# A minibinder interface on a collagen triple helix repeat family protein

The target is a collagen triple helix repeat family protein from Eubacteriales, or possibly one domain of it.

Target sequence: MTGATGVGIAEYAYIYNLGLQVVPIEADISFSNNGVILGNITHALGTAPIILGDAGTYSIWFNASCNEPNQFALFQNGAAVAGAIYGSGAGTQPNPGMVMVIANAGDVLTLRNHSSAAAVTLQTLAGGTQSNADAAILIQKMT

Starting binder sequence: SNGEPMSAEELLELREEMMEMYMEMQEAEESGSMSKKELQEMKKELQEMVMEYMQGFIKYAAQ

Predicted complex (target, then binder):
Amino acid sequence: MTGATGVGIAEYAYIYNLGLQVVPIEADISFSNNGVILGNITHALGTAPIILGDAGTYSIWFNASCNEPNQFALFQNGAAVAGAIYGSGAGTQPNPGMVMVIANAGDVLTLRNHSSAAAVTLQTLAGGTQSNADAAILIQKMT
Amino acid sequence: SNGEPMSAEELLELREEMMEMYMEMQEAEESGSMSKKELQEMKKELQEMVMEYMQGFIKYAAQ
């Protein structure tokens, strides 16, 4: 098993969305693609949930880039993680965030349009002619 | 910095700094020791660091 040995992380996953997606208030982002994955983190393409197969402490890094001002939050097993609501007061720019969570084996993560004023549209073709990663989540197991 | 790939050491340092900022913000919010404005300023700084870290880690892991 090869990991990011220079940075000491045994399990990680980069999971992202390409293309247009309308996300209603209190709906979760569906992620169309899996990038690099090492360990027991799983995600079925085109779905919202990401499964943490192993118990541990995780750092979770995420972004949603919407046409509209927005607030997104990380949810764990259907509950908002404390301190995980991040907002952008303007559209057409990234709305990144990070949190740390303690997880049991099998815990489920989602990235939810939790408290925006309205449904939002993930911004595709931003600044160019190719589909961009308009939502992304990077998961790293710390312990 | 800008335009240069991050080394493993730089990634570890940035991650540690961000984790410390996150924990400080959580503690300050629970204790009320920091104003809403101060918390929002830290949160915005953290948001900028998130983009740098994600991009840097993804490039590093793909090598």

Every structure described here, and every gain, loss or lack of change in binding, is computed rather than measured.

## Helix 2 and the central target strands

Against the starting design, which is the first baseline, M54N is predicted to be far worse. Binder Met54, in helix 2, rests against target Trp61, Phe62, Ala136, Ile137 and Leu138, and the mutant cannot be placed reliably on the target. A short, polar amide probably covers this hydrophobic patch poorly and is costly to remove from water.

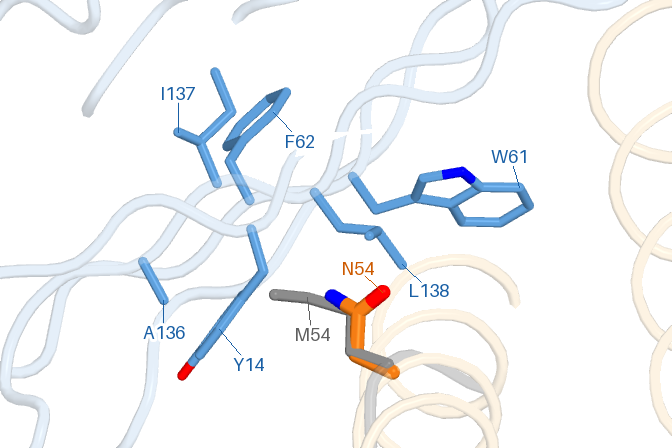
M54N superposed on the baseline pose near target Trp61, Phe62 and Leu138, with the old side chain gray, the new one orange and target residues blue. The close-ups each come from a single predicted structure, whose polar contacts are dashed; the text follows the consensus of the predictions, so the two can differ.

With F57L, predicted binding goes down sharply. The ring of binder Phe57, further along helix 2, spans target Ala4, Ile9, Tyr12, Leu138 and Gln140, whereas the mutant has no dependable bound structure. Leucine is also hydrophobic, so the size or flatness of the ring appears to matter.

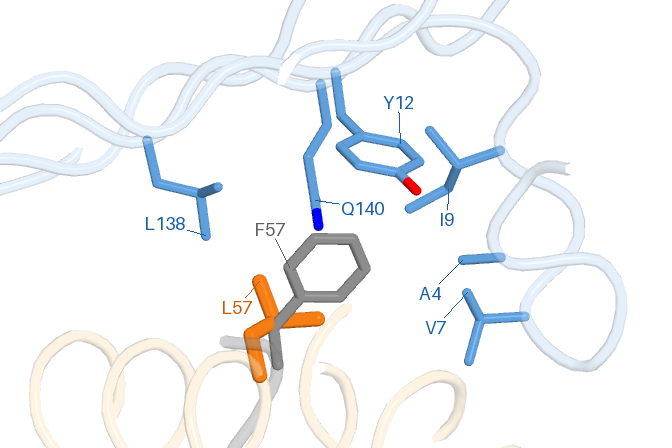
F57L overlaid on the baseline pose, with target Ile9, Tyr12, Leu138 and Gln140.

As a result of Y53K, much of the predicted affinity is lost. Binder Tyr53, in helix 2, lies against target Trp61, Leu138 and Gln140 and hydrogen-bonds to the glutamine. The mutant's placement is uncertain, but lysine would remove an aromatic surface and bring a charge beside nonpolar side chains.

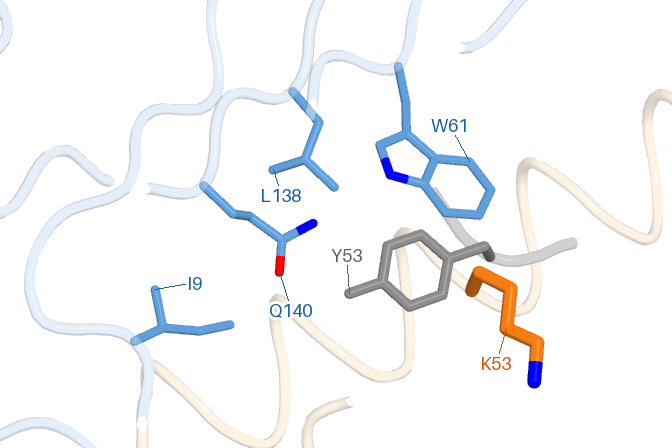
Y53K beside target Ile9, Trp61, Leu138 and Gln140.

According to the structural model, A8D+Y22S+V50Y+F57M greatly decreases binding. In helix 1, binder Ala8 grazes target Gly6 and Val7, while binder Tyr22 covers target Met98 to Met100 and hydrogen-bonds to the backbone of target Ala82. In helix 2, binder Val50 meets target Trp61 and Pro96 to Met98. No reliable complex emerges; crowding at position 50 and the loss of rings at 22 and 57 are plausible causes that cannot be separated.

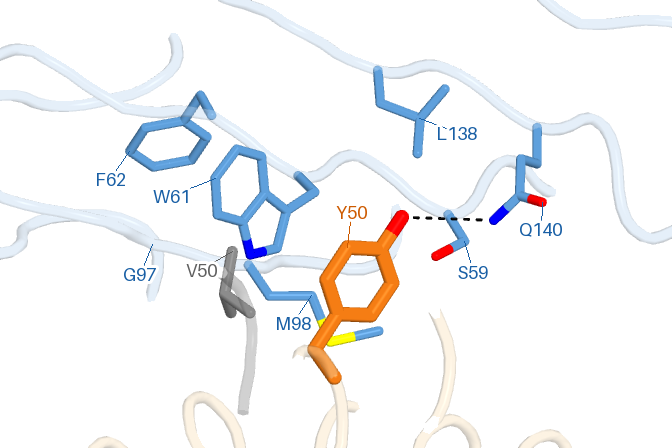
V50Y among target Trp61, Phe62, Gly97 and Met98.

Relative to the baseline, A8R+K43I+V50A+M54Y is computed to be much worse. Binder Lys43, in helix 2, leans on target Tyr86 and hydrogen-bonds to the backbone of target Ile85, which an isoleucine side chain cannot do. On the binder, Ala50 may also leave a gap, Tyr54 may fit less well than flexible methionine, and Arg8 adds a peripheral charge. Without a trustworthy pose, these remain conjectures.

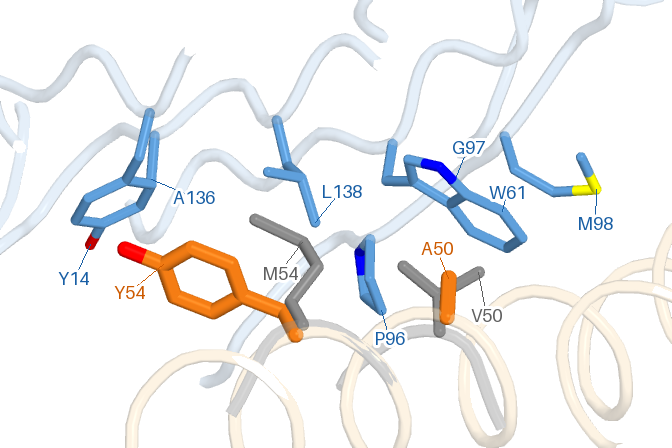
M54Y+V50A superposed on the baseline pose, near target Trp61, Pro96, Met98 and Leu138.

Modelled binding falls steeply with M18Q+L46I+Y53F+Y60R. In the baseline, binder Met18 of helix 1 touches target Trp61 and Met98, while binder Leu46 and Tyr60 of helix 2 touch target Met98 and Ala4, respectively. The mutant finds no convincing position. Added polarity at 18 or the missing hydroxyl at 53 could contribute, although neither is tested alone.

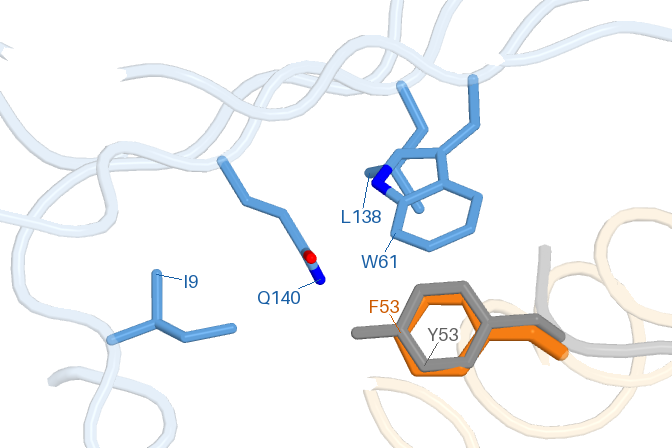
Y53F laid onto the baseline pose, with target Trp61, Leu138 and Gln140.

## The margins of the interface

I58V brings a gain in predicted affinity and becomes the baseline. Both isoleucine and valine at this helix 2 position contact target Tyr14. The swap keeps a branched hydrophobic side chain while trimming one carbon, and the unchanged partner does not explain the gain.

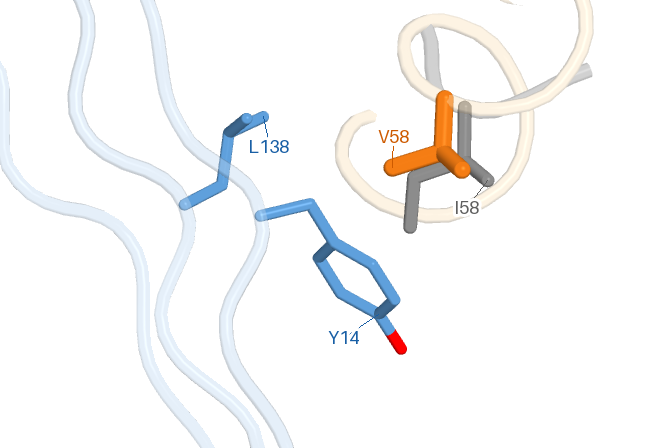
I58V next to target Tyr14 and Leu138.

In the model, V50T increases binding and is carried forward. Binder Thr50 keeps target Trp61 and Pro96 but gives up Gly97 and Met98. Elsewhere, binder Arg15 trades a hydrogen bond to the target Val7 backbone for one to target Gln140, and binder Tyr22 recovers its bond to the target Ala82 backbone. Binder Met51 reaches target Pro94, and binder Tyr60 leaves target Val7. Threonine's valine-like shape with added polarity may suit a site close to target backbone, though no hydrogen bond from it to the target is seen.

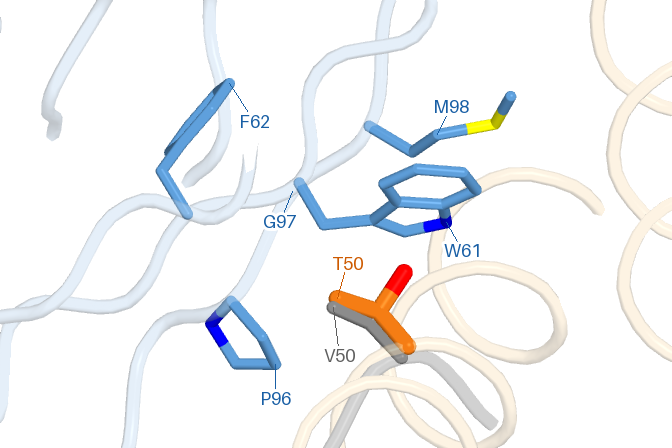
V50T with target Trp61, Pro96, Gly97 and Met98.

Compared with this baseline, L12M+Y22F+K43M+L46F is predicted to fare far worse. The swaps remove the polar groups of binder Tyr22 and Lys43, residues that hydrogen-bond to the target backbone at Ala82 and Ile85. They also replace binder Leu12, beside target Val7, and enlarge binder Leu46, beside target Met98. The mutant's binding mode is unresolved, so lost bonds and altered packing cannot be told apart.

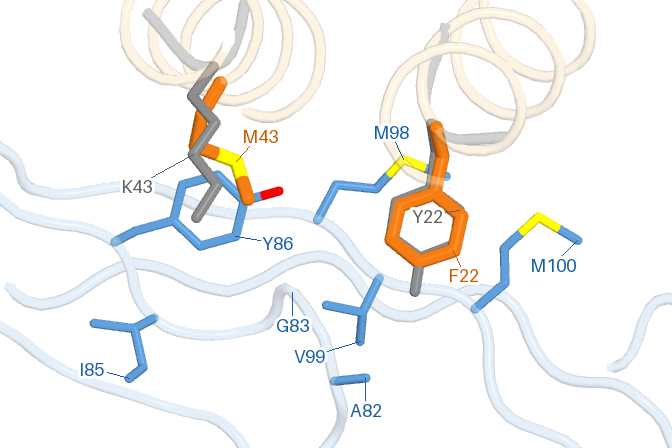
Y22F+K43M overlaid on the baseline pose, near target Ala82, Ile85, Tyr86 and Met98.

With Y60F, predicted binding stays about where it is, and the swap is not kept. The ring, near the end of binder helix 2, shifts from target Ala4 to Thr5 and Val7. The hydroxyl seems to contribute little at this edge.

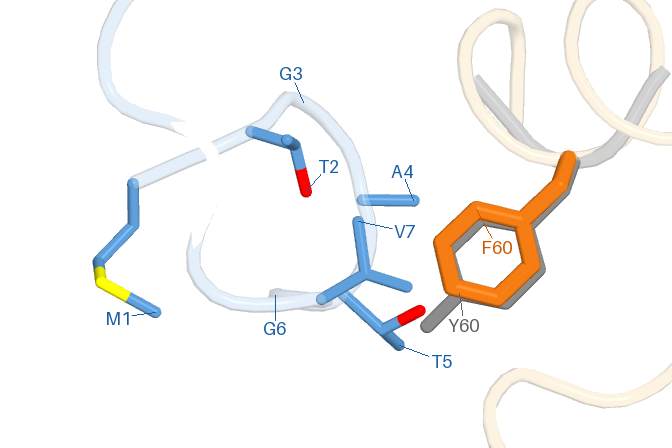
Y60F alongside target Ala4, Thr5, Gly6 and Val7.

## Both helices around target Trp61

As a result of L12K+M18L+E48K+M51L, predicted affinity is gained, and all four swaps enter the baseline. Binder Lys12 loses the contact with target Val7, and position 48 in helix 2 has no lasting target partner before or after. Binder Leu18 keeps target Trp61 but not Met98, and binder Leu51 keeps target Asn63 and Pro94 but not Pro96.

Meanwhile, binder Ala8, Met19 and Tyr22 pick up target Val7, Trp61 and Tyr86, respectively. Binder Arg15 releases target Ile9 and Gln140, and binder Met19 leaves target Met142. Less flexible leucines or a more positive surface might help, but these mixed changes identify no single cause.

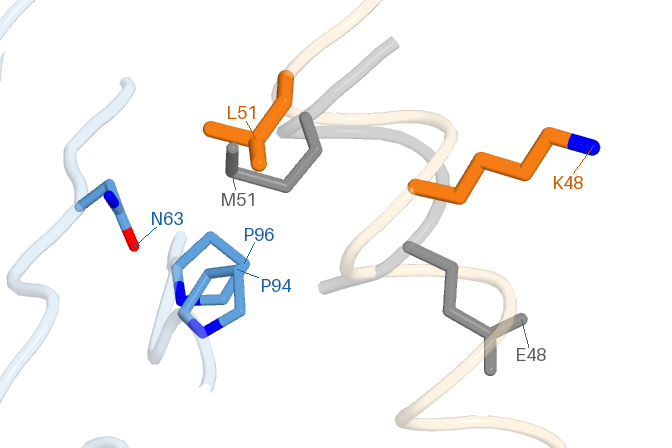
M51L+E48K shown with target Asn63, Pro94 and Pro96.

According to the model, M19I leaves binding essentially unaffected, so the baseline stands. In helix 1, binder Ile19 retains target Trp61 and Met98 but loses Met100. Binder Lys12 now touches target Val7, while binder Arg15 hydrogen-bonds to that residue's backbone and meets target Ile9, perhaps offsetting the loss.

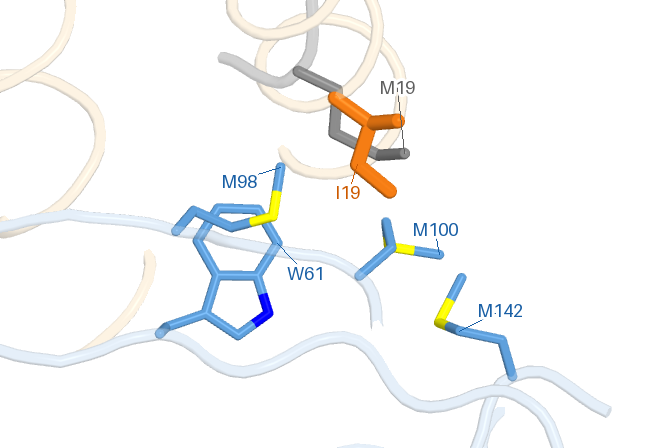
M19I near target Trp61, Met98, Met100 and Met142.

Against the baseline, L11V+M19L+Q26Y+T50M is computed to be worse. Binder Met50 reaches target Trp61, Tyr86 and Pro96 to Met98, where the baseline threonine touches only Pro96. In helix 1, binder Val11 preserves the contact with target Val7, binder Leu19 loses target Met98 and Met100, and binder Tyr26 lacks glutamine's glancing contact with target Gly83. Binder Arg15 also shifts from target Trp61 and Met142 toward Val7 and Ile9. Broader contact at one position thus need not improve a design, and the longer methionine may disturb the seating of helix 1.

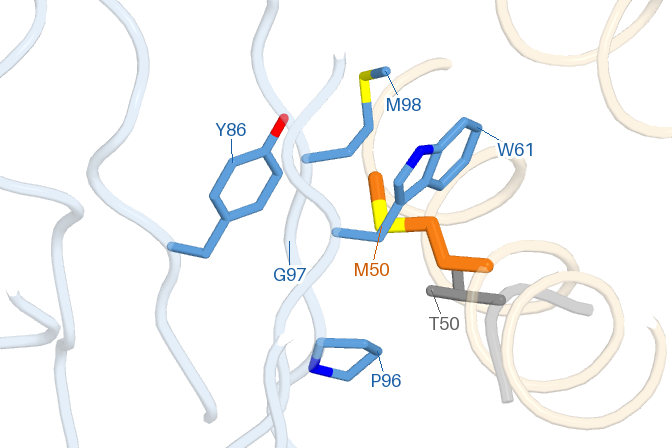
T50M among target Trp61, Tyr86, Pro96, Gly97 and Met98.

Expected binding drops heavily with L18M+M19F+T50V+V58P, and no dependable complex is obtained. Positions 18 and 50 revert to residues compatible with the starting pose, so suspicion falls more on the other swaps. Binder Phe19 may crowd target Trp61, Met98 and Met100, and proline, which lacks a backbone amide hydrogen, may distort helix 2 where binder Val58 meets target Tyr14.

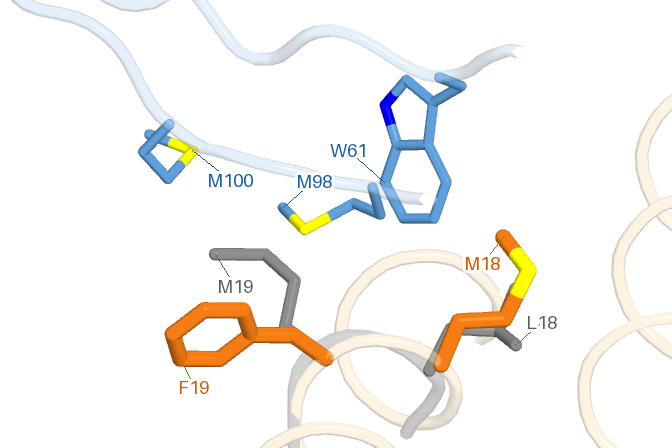
M19F+L18M superposed on the baseline pose, with target Trp61, Met98 and Met100.

Y53L+M54F+Q55I+F57K causes a large loss of predicted affinity. The mutant, which cannot be positioned with confidence, replaces binder Tyr53, Met54 and Phe57, each already sensitive to a single swap. It also removes binder Gln55, which hydrogen-bonds to target Tyr14. The close fit of helix 2 over target Trp61, Leu138 and Gln140 is probably disrupted.

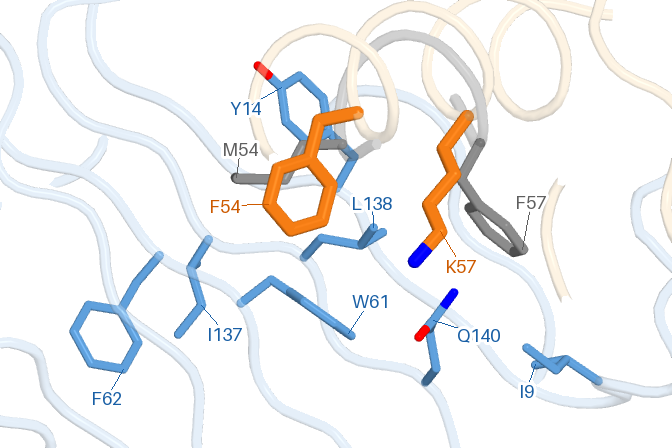
M54F+F57K laid onto the baseline pose, near target Trp61, Phe62, Leu138 and Gln140.

The structural model indicates that L14F+M19I+Y22W+K43T increases binding, and this mutant becomes the baseline. Binder Trp22 covers target Met98, Val99 and Met100, whereas tyrosine touches target Tyr86, Gly97 and Met98. Binder Thr43 meets target Tyr86, from a position where lysine no longer has a steady partner. Binder Ile19 holds target Trp61 and Met100 but loses Met98, and position 14 in helix 1 still makes no stable target contact.

Binder Arg15 regains target Ile9 and the Val7 backbone bond, and binder Leu46 regains target Met98, while binder Gln47, Met54 and Phe57 lose target Pro94, Ile137 and Ile9, respectively. The broad indole may suit the hydrophobic strand beneath it, but only M19I has been tested alone, with little effect.

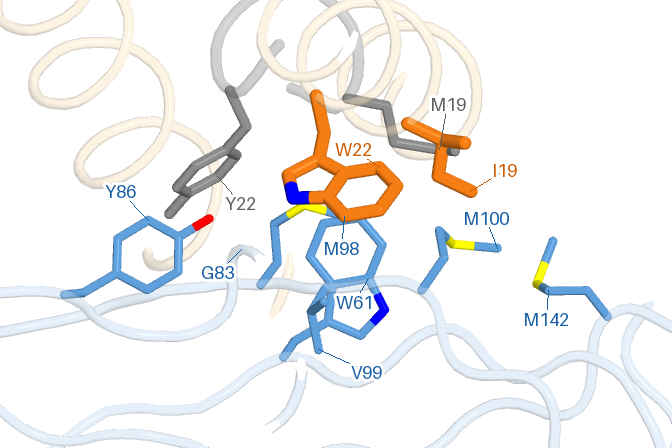
Y22W+M19I with target Trp61, Tyr86, Met98, Val99 and Met100.

Relative to that baseline, R15K+L46F+Y53F+Y60F is predicted to be far worse. Binder Phe53 moves to target Val7 and Ile9, abandoning target Trp61, Leu138 and the hydrogen bond to Gln140. Binder Lys15 bonds to the target backbone at Gly8 and Met142 instead of Val7, and leaves target Trp61. Binder Phe46 and Phe60 keep target Met98 and Val7, respectively, but binder Thr43 loses target Tyr86 and binder Phe57 loses target Gln140. The hydroxyl of binder Tyr53 may help hold the helices in register, although Y53F is never isolated.

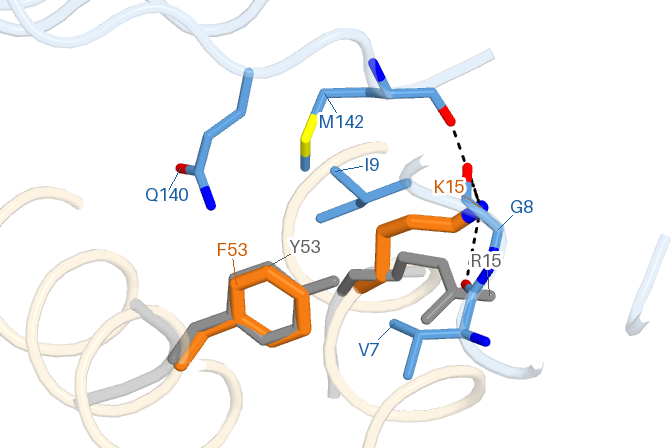
R15K+Y53F with the baseline binder laid onto the mutant's pose, near target Val7, Gly8, Ile9, Gln140 and Met142.

## The interface as a whole

The best design carries L12K+L14F+M18L+M19I+Y22W+K43T+E48K+V50T+M51L+I58V. Its interface is modelled with confidence, and it is predicted to bind far better than the starting design.

Final binder sequence: SNGEPMSAEELKEFREELIEMWMEMQEAEESGSMSKKELQEMTKELQKMTLEYMQGFVKYAAQ

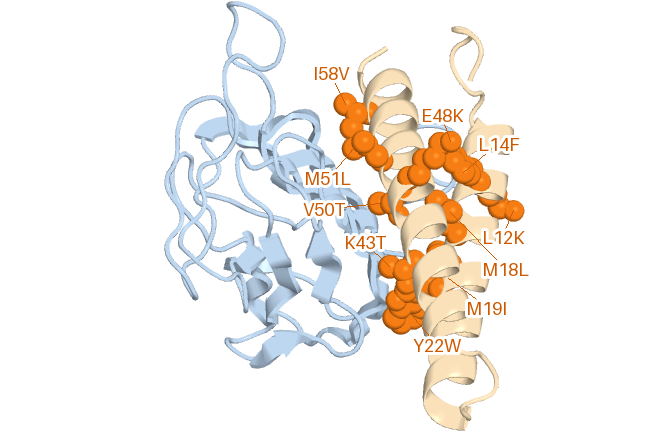
The whole final complex, with the target pale blue, the binder pale orange and side chains that differ from the start as orange spheres.

The predictions favor a binder that covers the hydrophobic strand surface around target Trp61 and Leu138. Binder helix 2 carries this core, with tyrosine at 53 to pack and hydrogen-bond to target Gln140, flexible methionine at 54, and a phenylalanine ring at 57. Compact branched residues are preferred beside them: threonine over valine at 50, and valine over isoleucine at 58.

The surrounding preferences are less certain, because they rest mainly on combined swaps and modelled contacts. On the binder, they are aliphatic residues at 18 and 19 against target Trp61, a large aromatic at 22 over target Met98 to Met100, and arginine at 15 reaching the target Val7 backbone. Binder Thr43, Gln47 and Leu51 cover the edge at target Tyr86 and Pro96, and the added lysines sit where they make no steady target contact.

The predictions disfavor lysine at binder position 53, a short polar residue at 54 and loss of the ring at 57. More tentatively, they argue against removing the hydroxyl at 53, adding bulk at 50, placing an aromatic at 54 or introducing proline into helix 2.